# Designing a minibinder for a Bacteroidales PIN domain protein

The target is a predicted nucleic acid-binding protein from Bacteroidales that contains a PIN domain.

Target sequence: MNVFLDTNVVIDFMGEREGFFKEASTIFSMIEEGKIQASVSSLTVINCAYILKKAFNSDIMLEKVDALCPLLDVLPITKQQLKEAVRLRPYDYEDAVQYLSALPYNPDVIITRDKKGFNDFDILVMTPVEFVNKAKE

Starting binder: SREEELKKLEFRLVIIPNKYKADTQDFEEKMAKAGELSKEEVEKTKRDFKEEVENLKRRRIEVLKLIEEVLQ

The predicted pose of the binder on its target:
């Protein structure tokens, strides 16, 4: 099973965000166990670096980014995808860009805390809670 | 490369403690509401947590062994 992780899910895990860390940790545990394969946009890595630098320092941030990248399929964002995201006239431009970067990977699901940015696209969207609960069945 | 493999293994050592922390929080939340659960549900909750902790211990040992193999 191939999953695409929205930026907020990765940040919840890396930042140990109260109220959201449990499901994010379970998803990352499933990745570590090899039960699922996961991808993120390159935008997510940059956003994680910003948050990690604020929470720690530049040296720790660089170490954590370097460790994160080999675990995930980090997907590029192209000029064509950025232009197509404009044409979609999306509710949320950043989420549309993430969706378009995910399409060539053919993910089975997008995992996000906030479905509004993805609900208008032709792809399955789940919250981390929904995904973890579904995996238990 | 050897260095990339070590970085992947090192990050797995971050994931495992984070999962333990998350499982412990989940267990504590469920036990705080134990008055709403049957006796059987309480015992199942305790058993499931204990089994997950043992699973996490085994995964940690496996990762440490893999690190040792890469360093040899």
């Amino acid at each position: 099973m191939n999953v695409f992780l929205d930026t907020n899910v990765v940040i919840d895990f890396m930042g140990e965000r109260e109220g959201f860390f449990k499901e994010a940790s379970t998803i990352f545990s499933m990745i570590e166990e090899g039960k699922i394969q996961a991808s993120v946009s390159s935008l997510t890595v940059i956003n994680c670096a910003y948050i990690l630098k604020k929470a720690f320092n530049s040296d720790i941030m660089l170490e954590k980014v370097d460790a994160l990248c080999p675990l995930l399929d980090v997907l590029p964002i192209t000029k064509q995808q950025l232009k197509e995201a404009v044409r979609l006239r999306p509710y949320d431009y950043e989420d549309a860009v993430q969706y378009l970067s995910a399409l060539p990977y053919n993910p089975d699901v997008i995992i996000t805390r906030d479905k509004k940015g993805f609900n208008d696209f032709d792809i399955l969207v789940m919250t981390p809670v929904e995904f973890v609960n579904k995996a238990k069945e | 490369s050897r260095e990339e493999e070590l970085k992947k293994l090192e990050f797995r050592l971050v994931i495992i403690p984070n999962k333990y922390k998350a499982d412990t929080q989940d267990f504590e939340e469920k036990m705080a509401k134990a008055g709403e659960l049957s006796k059987e549900e309480v015992e199942k909750t305790k058993r499931d947590f204990k089994e997950e902790v043992e699973n996490l211990k085994r995964r940690r040992i496996e990762v440490l062994k893999l690190i040792e193999e890469v360093l040899q």

All structures and effects here come from comparing computed predictions, and none has been measured.

## The middle of helix 1

Step 1 is Ile15→Tyr in the binder's first helix, where the isoleucine packs against target Phe28, Ser29 and Glu32. The substitution may make the binder less potent than the template, the best design so far, which here is the starting sequence. The variant has no reliable pose, so its contacts are unknown. Plausibly the phenol ring is too large for the space, and Ile15 stays.

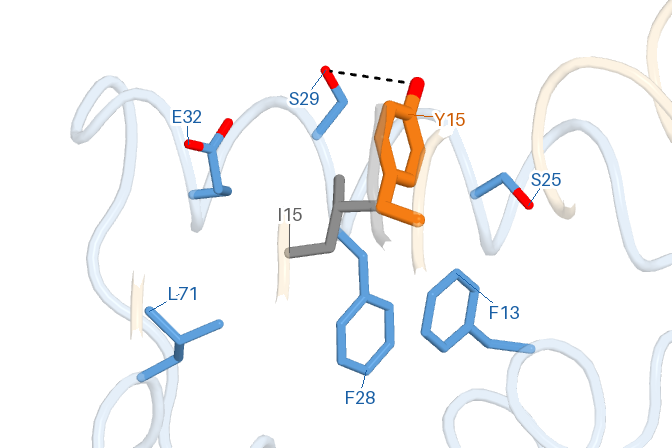
Ile15→Tyr near target Phe13, Phe28, Ser29 and Glu32, with the old side chain in gray, the new one in orange and target residues in blue. Dashes in these pictures mark polar contacts in a single prediction; the discussion ignores those that don't recur across predictions.

Step 2 combines Asn18→Ala and Gln25→Lys. Binder Asn18 rests on target Phe13 and Phe21, while Gln25 has no lasting contact. Predicted binding is likely better than the template's, and the variant becomes the new template. Ala18 keeps the Phe13 contact, and Lys25 forms a salt bridge with target Glu18. Nearby packing shifts too, with binder Ala22 moving from target Lys22 to Phe21. A methyl group may suit the aromatic surface, and the added charge pair may help, but this step cannot separate the two.

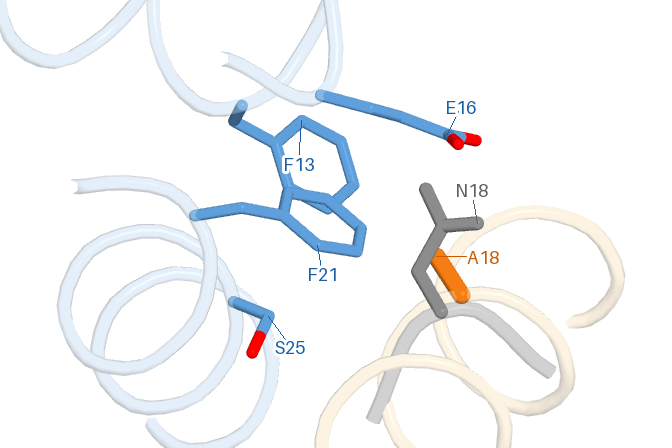
Asn18→Ala with target Phe13, Glu16, Phe21 and Ser25.

Step 3 pairs Ile16→Val with Ala22→Gln. Binder Ile16 lies against target Glu32, and Ala22 against target Phe21. For binding, the pair is predicted to be very harmful, and it is dropped. No dependable pose emerges. Glutamine may crowd a close approach between the proteins, although the shorter valine could also contribute.

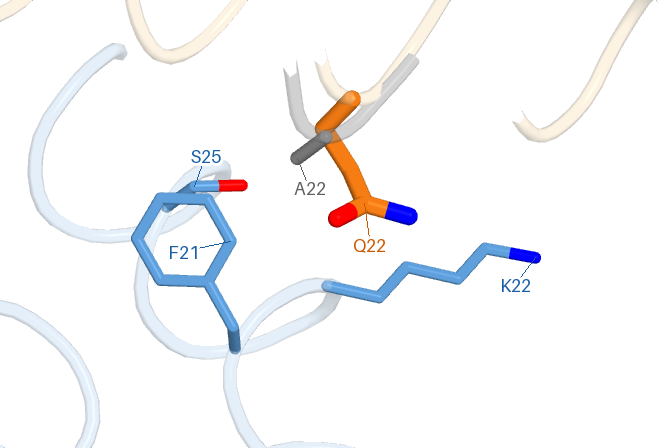
Ala22→Gln with target Phe21, Lys22 and Ser25.

## Helix 2 and the connecting loop

Step 4 makes Thr45→Ile and Glu54→Ala in the binder's second helix, where neither residue steadily touches the target. Swapped into the template, they leave predicted binding about the same and are not kept. The new side chains make no regular contact either, which probably explains the indifference.

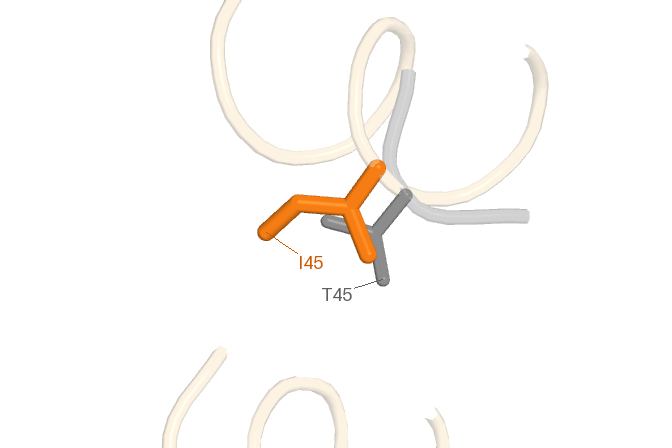
Thr45→Ile, with no target residue close enough to draw.

Step 5 tries Thr45→Ile again, now with Leu37→Ile in the binder's loop. Neither original residue engages the target. Here, computed binding stays roughly put, and so does the template. Both isoleucines remain out of contact, and although binder Phe11 picks up target Phe13, that brings no evident benefit.

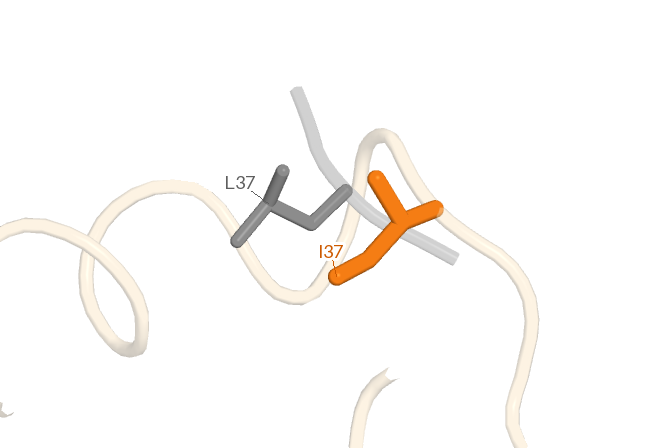
Leu37→Ile, with no target residue in drawing range.

Step 6 introduces Leu66→Ala and Glu68→Ala near the end of helix 2, again at binder positions without steady target contacts. The pair may weaken predicted binding relative to the template, and it is discarded. The complex can no longer be modelled with confidence, and lost contacts do not explain why. One possibility is that these side chains help stabilize the binder's own fold.

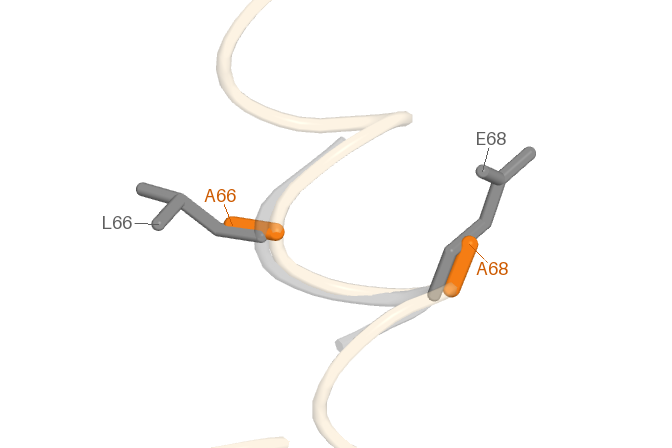
Leu66→Ala and Glu68→Ala, with no target residue near enough to show.

## Along the face of helix 1

Step 7 is Ala18→Asn, which restores the starting residue while keeping binder Lys25. The alanine packs on target Phe13. Modelled binding is likely worse than the template's, so Ala18 remains. Asparagine touches both Phe13 and Phe21 of the target, showing that an extra contact need not be a useful one. Its amide probably gives up hydrogen bonds to water against these rings and gets little back. This single substitution shows that alanine itself is favored here.

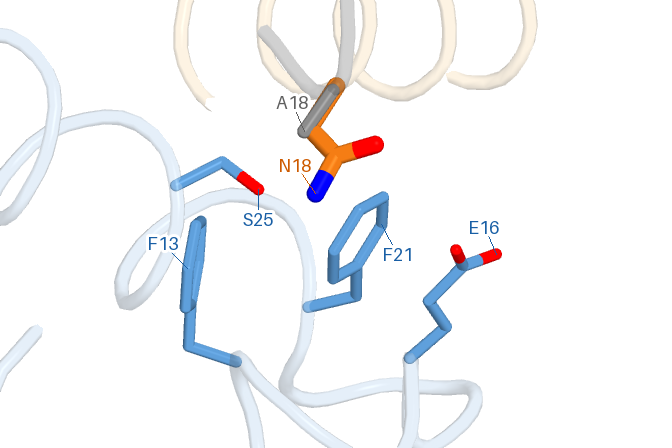
Ala18→Asn with target Phe13, Glu16, Phe21 and Ser25.

Step 8 joins Lys8→Trp to Ala22→Val. Binder Lys8 leans on target Pro70, and Ala22 on target Phe21. The computed effect on binding is severely harmful, and neither is retained. There is no trustworthy pose to inspect. Both variants that enlarge position 22 fare very badly, suggesting limited room, but each carries a second substitution, and the bulky tryptophan could be responsible here.

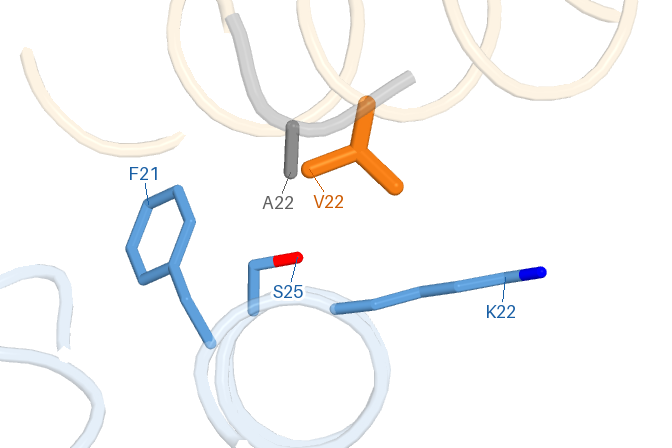
Ala22→Val with target Phe21, Lys22 and Ser25.

Step 9 tests Ile15→Gln with Lys25→Arg. In the template, Ile15 packs on target Phe13, Phe28 and Glu32, and Lys25 pairs with target Glu18. Placed in the template, the substitutions greatly impair predicted binding and are set aside. The binder's placement becomes uncertain. Arginine preserves the positive charge, so a polar amide between two phenylalanines is the likelier culprit, though it is not tested alone.

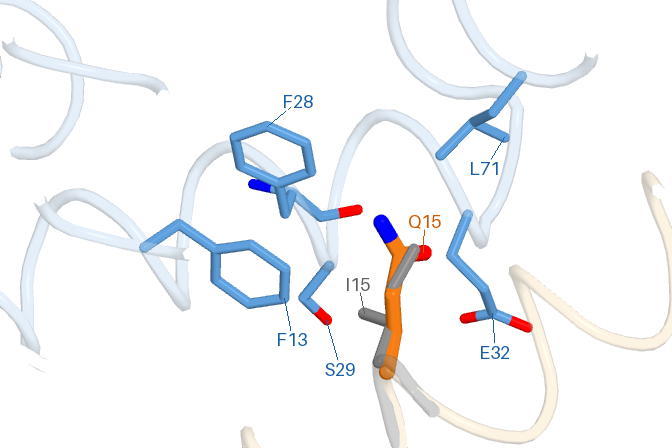
Ile15→Gln, laid onto the earlier design's pose, with target Phe13, Phe28, Glu32 and Leu71.

Step 10 combines Glu10→Gln with Ile15→Val. Binder Glu10 has no steady partner, while Ile15 touches target Phe13, Phe28 and Glu32. This time, expected binding holds about level, and the template is unchanged. Gln10 stays out of contact, and Val15 keeps Phe28 and Glu32 while losing Phe13. Valine, like isoleucine, is nonpolar and β-branched, which may be what this site needs.

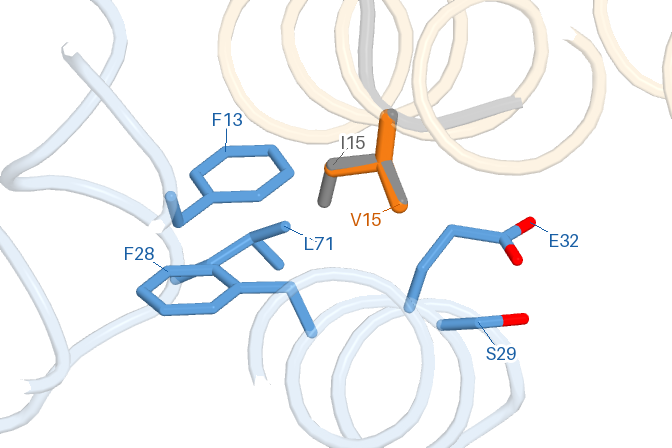
Ile15→Val with target Phe13, Phe28, Ser29, Glu32 and Leu71.

## Charges and backbone in helix 1

Step 11 is Arg12→Leu. The binder's arginine packs against target Glu32 and forms a salt bridge with it. By prediction, leucine may render the binder far less potent than the template, so Arg12 stays. No convincing pose is found. Leucine cannot pair with a carboxylate, and losing that interaction is the likely cause.

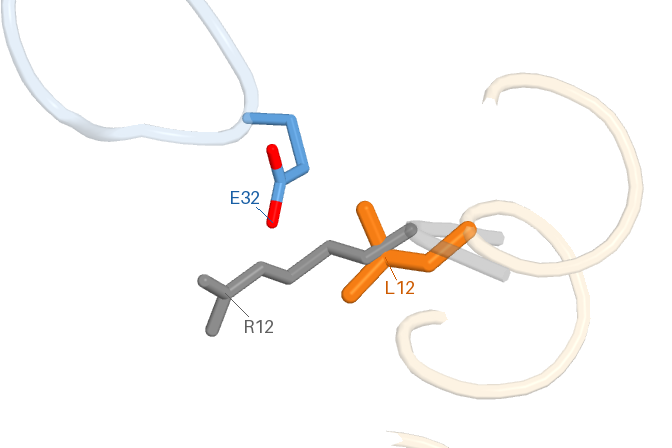
Arg12→Leu with target Glu32.

Step 12 is Pro17→Ala, at a position within helix 1 that has no lasting target contact. Predicted binding is likely far better than the template's, and this variant takes over as template. Ala17 makes no steady contact either. Elsewhere, binder Phe11 gains target Met14, binder Lys19 loses target Ser25, and binder Lys30 no longer sits near the like charge of target Lys22. Proline lacks the backbone NH needed for helical hydrogen bonding and tends to bend a helix. Alanine probably allows a more regular helix that presents its other side chains better.

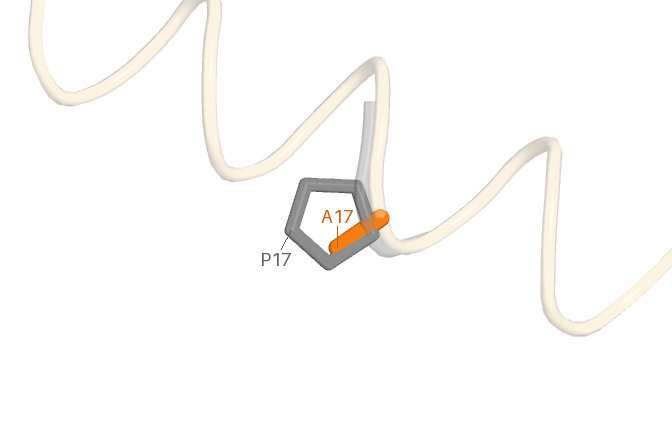
Pro17→Ala, with no target residue close enough to draw.

Step 13 brings together Lys19→Asn and Lys21→Tyr. Binder Lys19 lies across target Thr26 and Ser29, and binder Lys21 forms a salt bridge with target Glu16. The modelled effect on binding is strongly harmful, and both lysines are kept. The variant lacks a reliable pose. Asparagine has less reach and tyrosine has no positive charge, so either loss could be responsible.

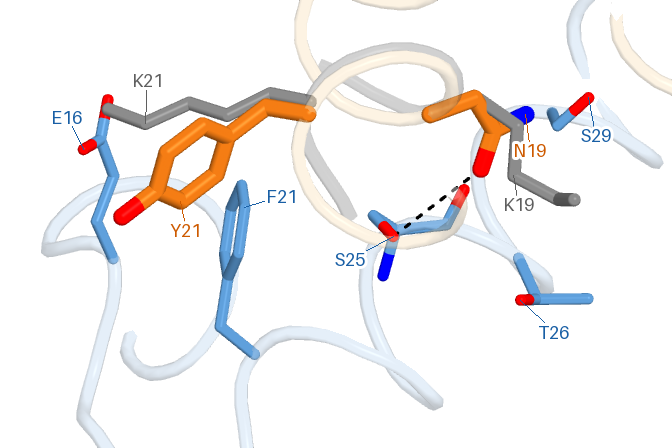
Lys19→Asn and Lys21→Tyr with target Glu16, Phe21, Ser25, Thr26 and Ser29.

## The middle of helix 2

Step 14 makes Glu52→Asp and Lys57→Ala, at binder positions with no consistent target contact. Introduced into the template, they do not appreciably alter computed binding and are not carried forward. The replacements also stay clear of the target, so their length and charge seem to matter little to the interface.

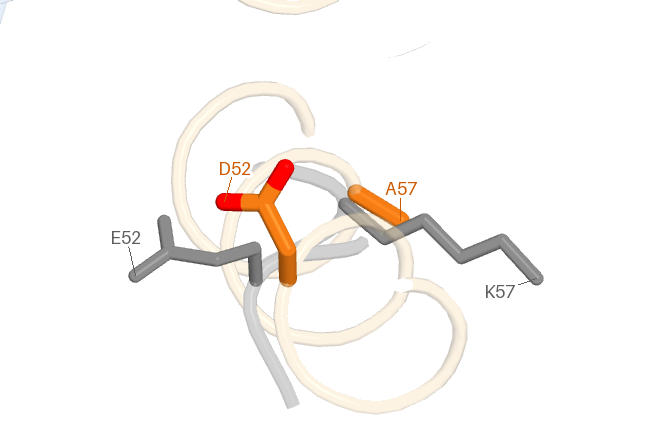
Glu52→Asp and Lys57→Ala, with no target residue in drawing range.

## The hydrophobic patch and target Glu32

Step 15 couples Phe11→Glu with Ile15→Leu. Binder Phe11 nestles among target Phe13, Met14, Ala67, Leu68 and Leu71, and Ile15 packs on Phe13, Phe28 and Glu32. In this case, predicted binding goes sharply down, and the template stands. No credible pose remains. Burying a carboxylate in so nonpolar a patch should be costly, making position 11 the main suspect, though leucine's different branching may also matter.

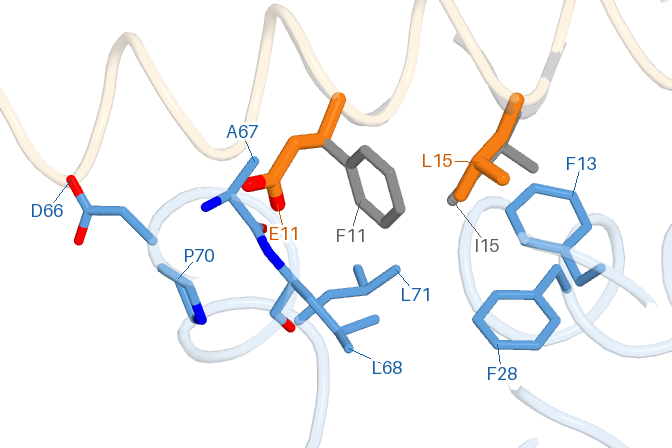
Phe11→Glu and Ile15→Leu, laid onto the earlier design's pose, with target Phe13, Phe28, Ala67, Leu68 and Leu71.

Step 16 combines Arg12→Ser and Ile16→Leu. Both original binder residues pack on target Glu32, and the arginine also makes a salt bridge to it. The pair may leave the binder much less potent in prediction than the template, and it is not adopted. Ser12 still touches Glu32 but cannot form the salt bridge, Leu16 only grazes it, and binder Lys30 again approaches target Lys22. Together with step 11, this points to the charge at position 12, although Leu16 may share the blame.

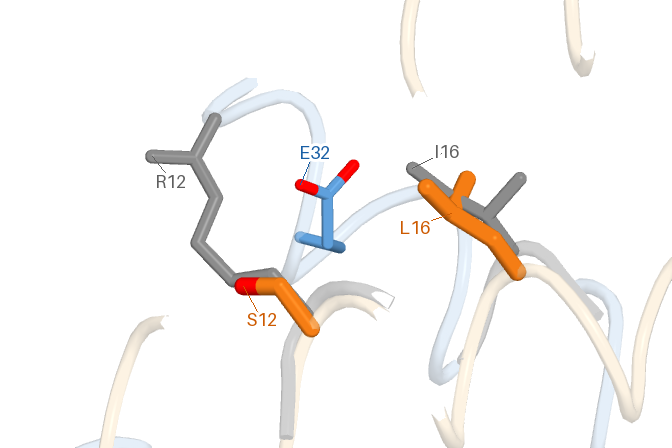
Arg12→Ser and Ile16→Leu with target Glu32.

## What this target wants from a binder

The best design is the template from step 12, carrying Pro17→Ala, Asn18→Ala and Gln25→Lys. It is predicted to bind far better than the starting design, with a confidently modelled interface.

Final binder: SREEELKKLEFRLVIIAAKYKADTKDFEEKMAKAGELSKEEVEKTKRDFKEEVENLKRRRIEVLKLIEEVLQ

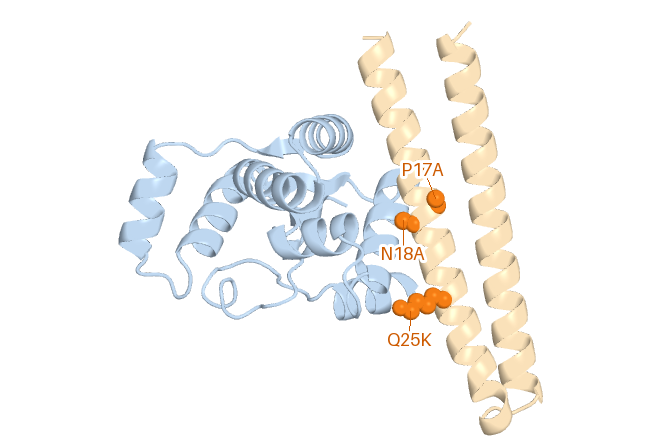
The whole final complex, with the target in pale blue, the binder in pale orange and side chains that differ from the start as orange spheres.

The predictions favor a proline-free first helix with a nonpolar center. Binder Phe11 fills the hydrophobic patch around target Met14 and Leu68, and position 15 suits isoleucine or valine beside target Phe28. Alanine is preferred over asparagine at binder position 18, against target Phe13 and Phe21, and position 22 probably needs to stay small too.

Around this center, the modelled interface relies on complementary charges. Binder Arg12 has the clearest support, pairing with target Glu32 while binder Ile16 packs alongside. Binder Lys21 and Lys25 meet target Glu16 and Glu18, and binder Lys19 covers target Thr26 and Ser29. Three more binder residues make salt bridges but were never varied: Lys7 with target Asp66, Asp26 with target Lys22, and Arg59 with target Glu32 and Glu33.

The predictions argue against tyrosine at binder position 15 and against losing the charge at 12. On the evidence of paired substitutions, they also discourage polar residues at 11 or 15, larger ones at 22, and trimming Leu66 and Glu68 together. The binder positions tried from 37 to 57 tolerate substitution but offer no predicted gain.